Editing a minibinder against an RNA-binding S4 domain-containing protein

Target sequence: MRVDLFLKKLGILKRKETKEASIFLENKKIKPSHRLKGGELLKILTGESEIELEVIEIPPGNVKKKEREKYVRIIKRKRITSKENRDEFLKWVFGD

Starting binder: QPATVLLQFKNKNKELILIQQEGKIFGIAYDIKKRKYASTVRLTKEEAFDVVKRAVKKGLKFELSEDFEKEVLKNIKIRYNKNKKRYEFIQ

All structures and binding outcomes here are computational predictions, and none has been measured.

1. What does Q21R + K24R + D50N do to the starting binder? Prediction: affinity stays about the same, so the starting design remains the running best. On the binder's second strand, Arg21 keeps glutamine's hydrogen bond to the target's Glu20 backbone and also reaches Ser22, Leu45, Thr46 and Gly47. Binder Arg24 preserves the salt bridge to target Glu48, and position 50 makes no lasting contact either way. Binder Ala3 loses its backbone hydrogen bonds, which may offset the additions.

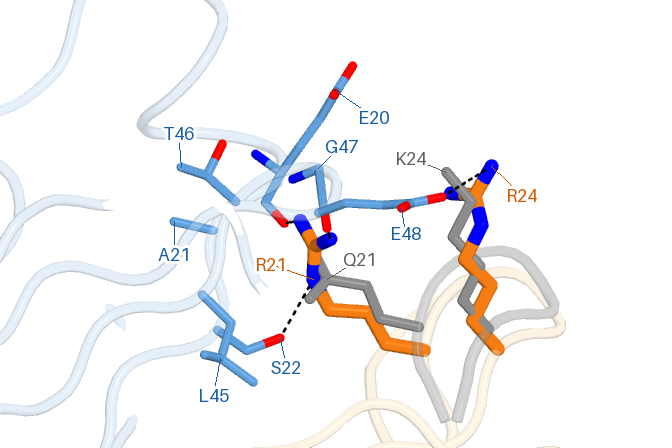
Q21R and K24R near target Glu20, Ser22, Leu45 and Glu48, with old side chains gray, new ones orange and target residues blue. Here and below, any dashes link polar atoms that lie close in one sampled model; the text goes by what most predictions agree on, which may be fewer bonds.

2. How does F9M, on the binder's first strand, fare? Prediction: it strengthens binding and becomes the running best. Phenylalanine has no steady contact here, whereas methionine rests against target Phe94, perhaps because its flexible chain can bend to meet the ring. Nearby, binder Asn11 picks up a hydrogen bond to the target's Val93 backbone as binder Lys14 gives one up.

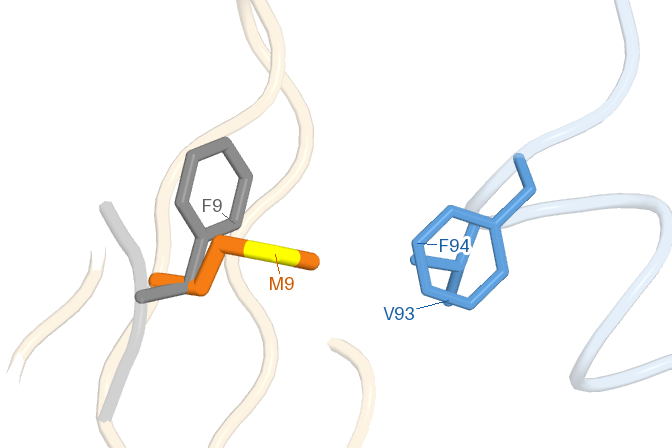
F9M beside target Val93 and Phe94.

3. What about I28M, on the third strand? Prediction: affinity is essentially unchanged, and the edit is not kept. Isoleucine touches target Phe24, and the longer methionine extends that contact to Lys43 and Leu45. The binder also loses hydrogen bonds from Glu15 and Tyr37, so the extra reach may simply be a trade.

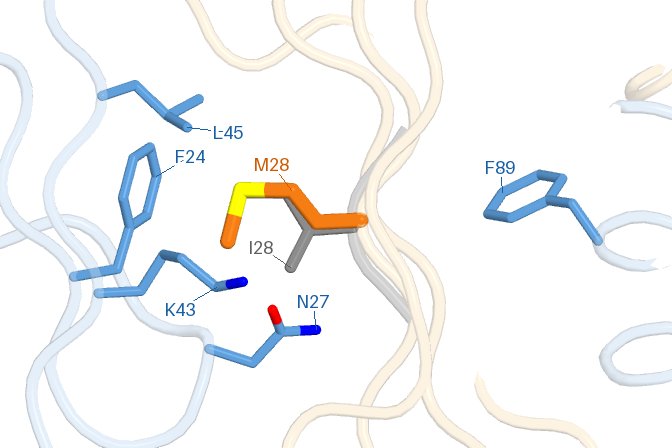
I28M among target Phe24, Lys43 and Leu45.

4. Does R54I, in the binder's first helix, make a difference? Prediction: binding is about as strong as in the running best, which stays. Arginine lies against target Leu90 and Phe94, while the shorter isoleucine reaches only Phe94. Neither the positive charge nor the Leu90 contact seems essential at this position.

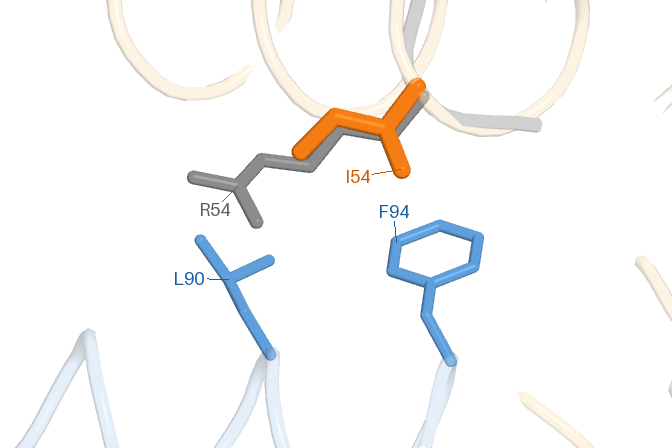
R54I with target Leu90 and Phe94.

5. And R54M, at the same position? Prediction: there is no clear gain or loss, so Arg54 stays. Methionine covers both Leu90 and Phe94 on the target, as arginine does. All three side chains offer a nonpolar stretch to Phe94, which may be all this site asks for.

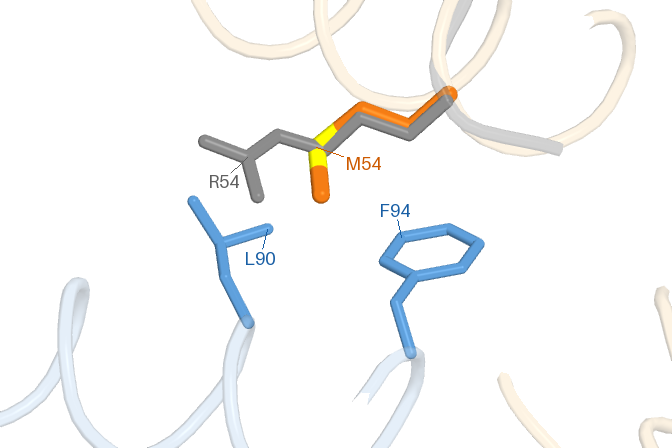
R54M with target Leu90 and Phe94.

6. What happens with G27F, on the third strand? Prediction: it weakens binding and is dropped. Glycine only grazes target Phe89, whereas the new ring contacts Phe89, Leu90 and Val93. But binder Leu16 loses its hold on target Phe89, and binder Asp31 leaves Trp92. The ring probably displaces its neighbours from a helix face they already fit.

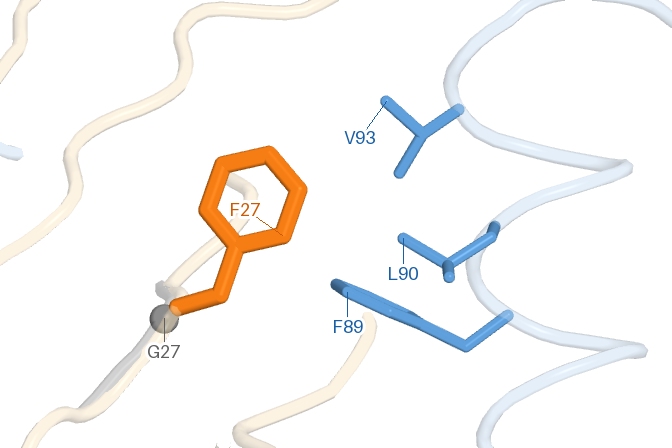
G27F facing target Phe89, Leu90 and Val93.

7. How does I17Y + I28R + L60Y compare with the running best? Prediction: affinity is far lower, and the mutant is discarded. It cannot be placed reliably on the target, so its contacts are unknown. In the running best, binder Ile17 and Ile28 both lean on target Phe24, and binder Leu60 on Phe94. Larger, more polar side chains may disrupt these hydrophobic patches, though no one edit can be blamed.

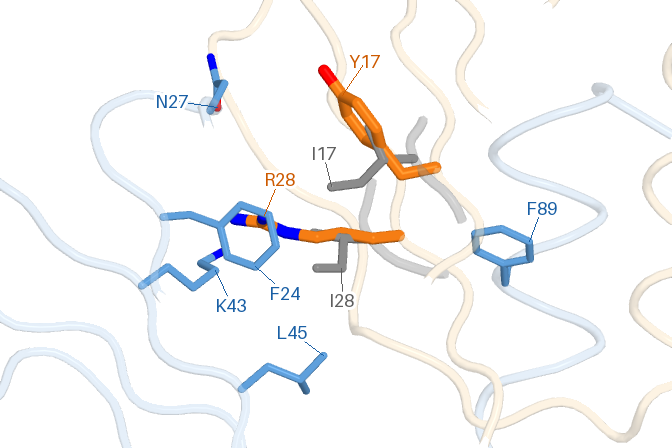
I17Y and I28R near target Phe24, Asn27, Lys43 and Leu45.

8. What is the effect of K14L, on the second strand? Prediction: binding weakens, so Lys14 stays. Lysine both lies along target Trp92 and hydrogen bonds to its backbone. Leucine touches Trp92 and Val93 but has no side-chain donor, and the binder's Met9 and Asn11 lose their contacts too. Lysine's polar tip may help anchor this edge of the interface at the end of the target helix.

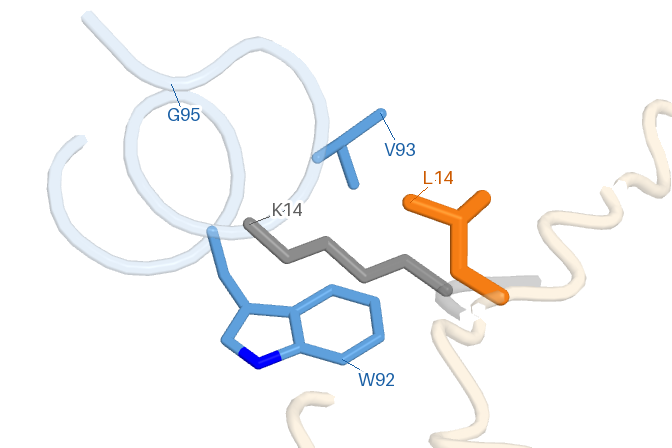
K14L next to target Trp92, Val93 and Gly95.

9. Where does L16Y + Y30R + V41I leave the binder? Prediction: affinity is lower, and the running best holds. Binder Leu16 touches target Phe89 and Val93, but tyrosine retains only Val93. Binder Arg30 still meets target Glu26 and Asn27, and Ile41 keeps valine's partners, Asn85, Arg86 and Phe89. Losing Phe89 at position 16 is a plausible cause, but several hydrogen bonds also shift and the edits are not separated.

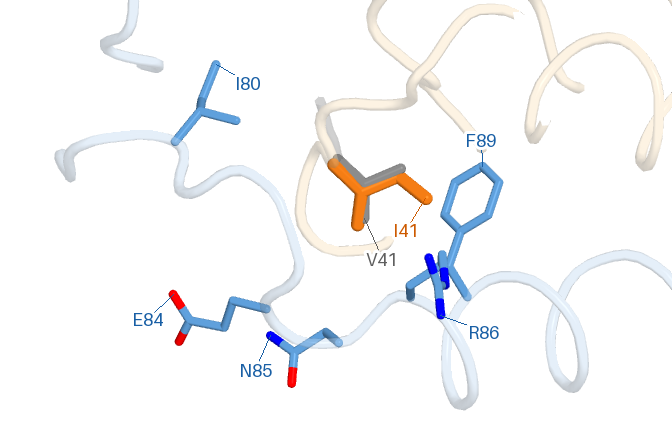
V41I near target Asn85, Arg86 and Phe89.

10. What does F26E do on the third strand? Prediction: it weakens binding sharply and is not kept. The phenylalanine sits against target Leu45 and Ile80, while the mutant finds no dependable binding arrangement. A carboxylate between those hydrophobic side chains would give up water with little in return, which likely explains the result.

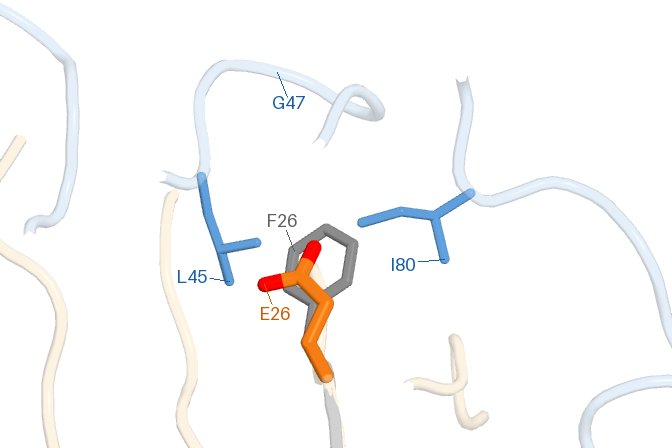
F26E, overlaid on the earlier design's pose, with target Leu45, Gly47 and Ile80.

11. How does I28E + A29G + Y30R, three neighbours on that strand, turn out? Prediction: the mutant suffers a large loss of affinity and is set aside. No trustworthy model of the complex emerges. The original binder residues contact target Phe24 (Ile28), Phe89 and Trp92 (Ala29), and Glu26 and Asn27 (Tyr30). A charge beside Phe24 could be costly and glycine could loosen the strand, but their shares are unknown.

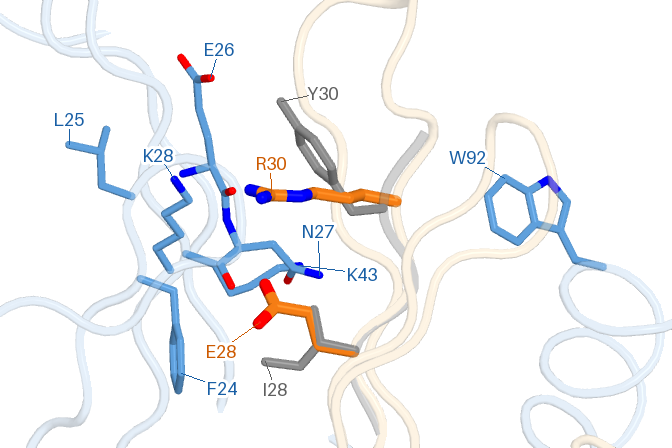
I28E and Y30R, overlaid on the earlier design's pose, near target Phe24, Glu26 and Asn27.

12. What comes of M9Y + R42W + K58V? Prediction: binding is much weaker, and none of the edits is kept. Binder Tyr9, like the original phenylalanine, makes no steady contact. On the fourth strand, Trp42 exchanges a salt bridge with target Glu48 for contact with Ile80 and Ser82. In the binder's helix, Val58 hardly reaches target Phe94, which lysine both touches and hydrogen bonds through the backbone. Any of these losses could contribute.

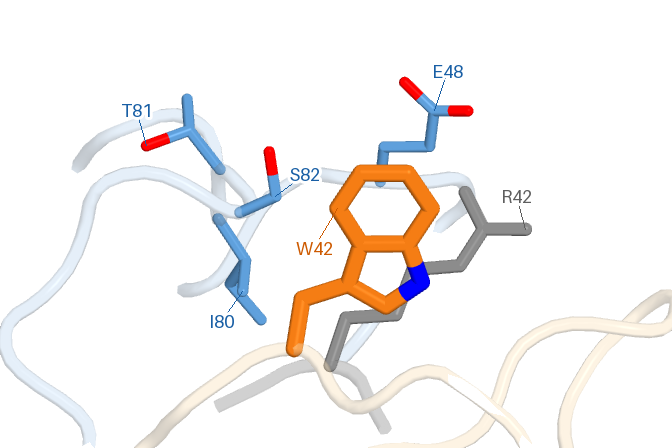
R42W with target Glu48, Ile80 and Ser82.

13. How does I17K, on the second strand, affect things? Prediction: affinity falls, so Ile17 remains. Isoleucine nestles against target Phe24 and Asn27, whereas lysine offers a hydrogen bond to the Asn27 backbone instead. The binder's Met9 and Asn11 contacts also disappear. The new bond seems a poor substitute for hydrophobic cover over Phe24.

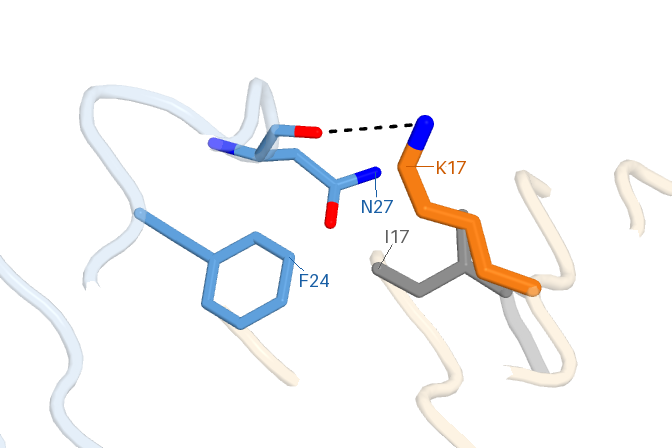
I17K beside target Phe24 and Asn27.

14. What does Q21L change, further along that strand? Prediction: affinity barely moves, and the running best is unchanged. Leucine swaps glutamine's hydrogen bonds to target Glu20 and Ser22 for contact with Leu45, which binder Phe26 in turn loses. With arginine also tolerated in mutant 1, this position appears to accept quite different chemistries.

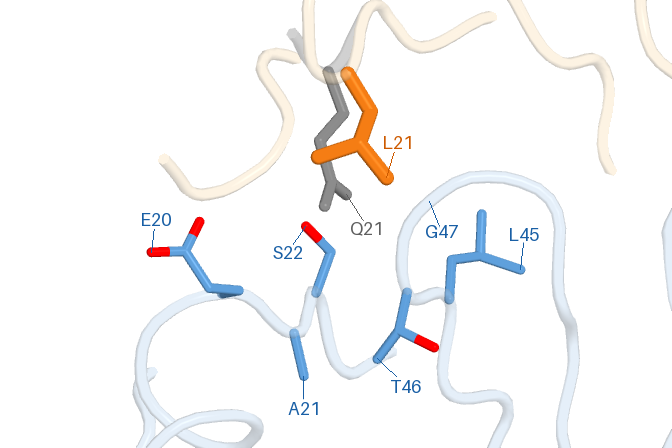
Q21L near target Glu20, Ser22 and Leu45.

15. What about I19V, also on the second strand? Prediction: binding strengthens, and this mutant is the new running best. Isoleucine touches target Phe24 and Leu45, while valine, one carbon smaller, keeps only Phe24. The contacts do not explain the gain, although a slightly easier fit is possible.

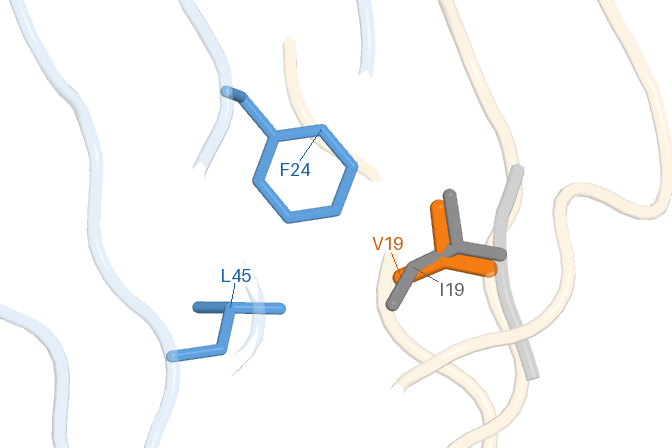
I19V with target Phe24 and Leu45.

16. How does A29H, on the third strand, play out? Prediction: it brings a large loss of affinity and is dropped. Histidine contacts the same target residues as alanine, Phe89 and Trp92, so the list of partners gives no explanation. A space that suits a methyl group may be too tight and too nonpolar for an imidazole ring.

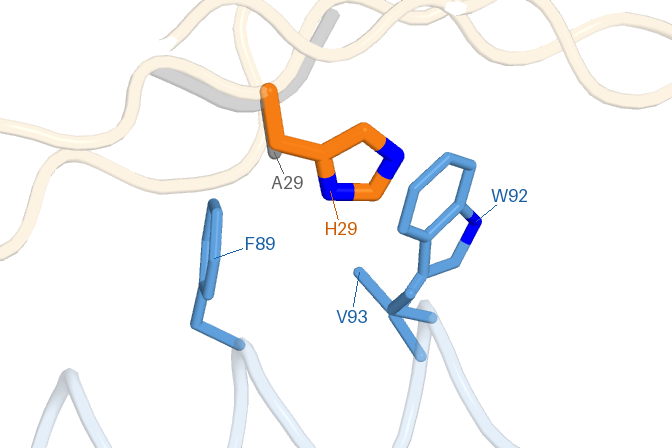
A29H against target Phe89, Trp92 and Val93.

17. What is the result of N11Y + E15L + V41A? Prediction: affinity is lower, so the running best stands. Binder Tyr11 loses asparagine's hydrogen bond to the target's Val93 backbone and finds nothing lasting in its place. Binder Leu15 lies against target Asn27 and hydrogen bonds to it through the backbone. Binder Ala41 keeps valine's partners, though with less surface to offer. The cost cannot be assigned to a single edit.

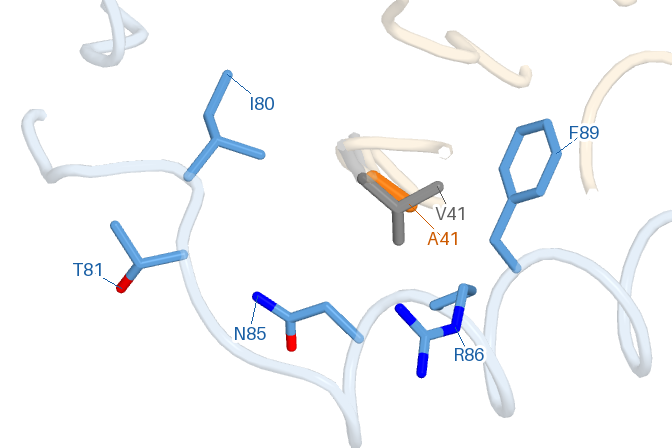
V41A near target Asn85, Arg86 and Phe89.

18. How does E15L + E22G + F49L fare? Prediction: it strengthens binding and takes over as the running best. Binder Leu15 replaces a hydrogen bond to target Asn27 with close contact to Glu26 and Asn27. Gly22 removes a negative charge from a binder loop near target Glu20, and position 49 has no steady contact before or after. Binder Lys12 also gains a salt bridge to target Asp96. Reduced repulsion may help, but no edit is isolated, and E15L also appears in mutant 17, with its predicted loss.

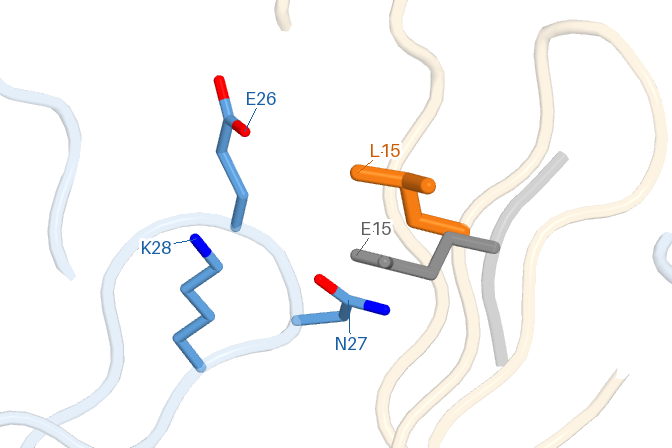
E15L beside target Glu26, Asn27 and Lys28.

19. What does A3R + V41F + E47Y do? Prediction: affinity drops steeply, and the edits are not kept. Binder Arg3 loses alanine's backbone hydrogen bonds to target Ser22 and Lys29. Binder Phe41 contacts target Arg86 and Leu90 instead of Phe89. Binder Tyr47 touches those same residues and hydrogen bonds to Asp87, but forfeits the salt bridge to Arg86. The two new rings may crowd the target helix, though the edits are only tested together.

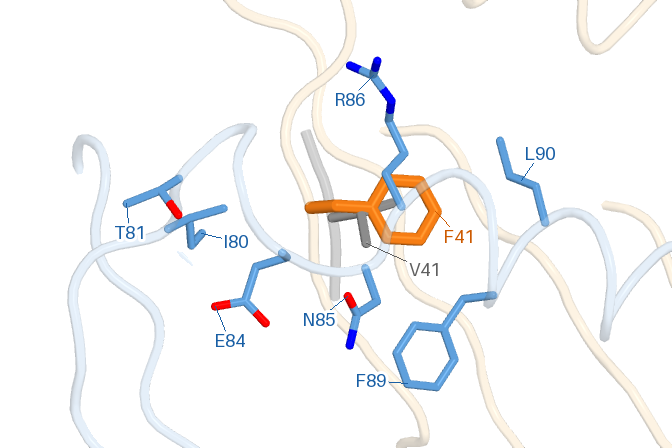
V41F among target Arg86, Phe89 and Leu90.

The best design overall is mutant 18, which carries F9M + E15L + I19V + E22G + F49L. Its interface is modelled with confidence, and its predicted affinity is far higher than the starting binder's.

Final binder: QPATVLLQMKNKNKLLILVQQGGKIFGIAYDIKKRKYASTVRLTKEEALDVVKRAVKKGLKFELSEDFEKEVLKNIKIRYNKNKKRYEFIQ

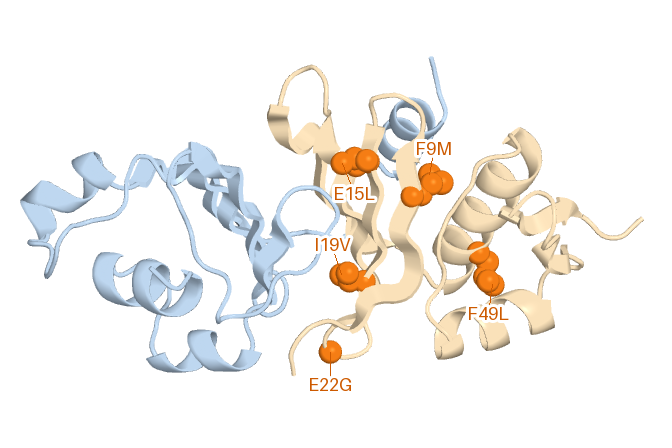
The final complex, with the target pale blue, the binder pale orange and side chains that differ from the start as orange spheres.

So what does this target want? The predictions favor close-fitting hydrophobic cover over two patches. One, formed by target Phe24, Leu45 and Ile80, is met by binder Ile17, Val19, Phe26 and Ile28. Valine is preferred to isoleucine at 19 and methionine is tolerated at 28, but every mutant that puts a charge at 17, 26 or 28 is predicted to bind more weakly.

The other patch is the target helix bearing Phe89, Trp92, Val93 and Phe94. Here the predictions favor a flexible methionine at binder position 9 and very small residues at 27 and 29, where rings are best avoided. Binder Leu16, Val41 and Leu60 add aliphatic contacts, although they are only changed alongside other edits. Position 54 accepts arginine, isoleucine or methionine.

Around these patches, the predictions favor keeping binder Lys14, which hydrogen bonds to the target backbone. With less certainty, they also favor Asn11 and Lys58 in similar roles, the salt bridges from binder Arg42 to target Glu48 and from binder Glu47 to target Arg86, and no acidic side chain at binder position 22. Above all, they argue against adding bulk merely to touch more of the target, since the new contacts can displace ones that already fit.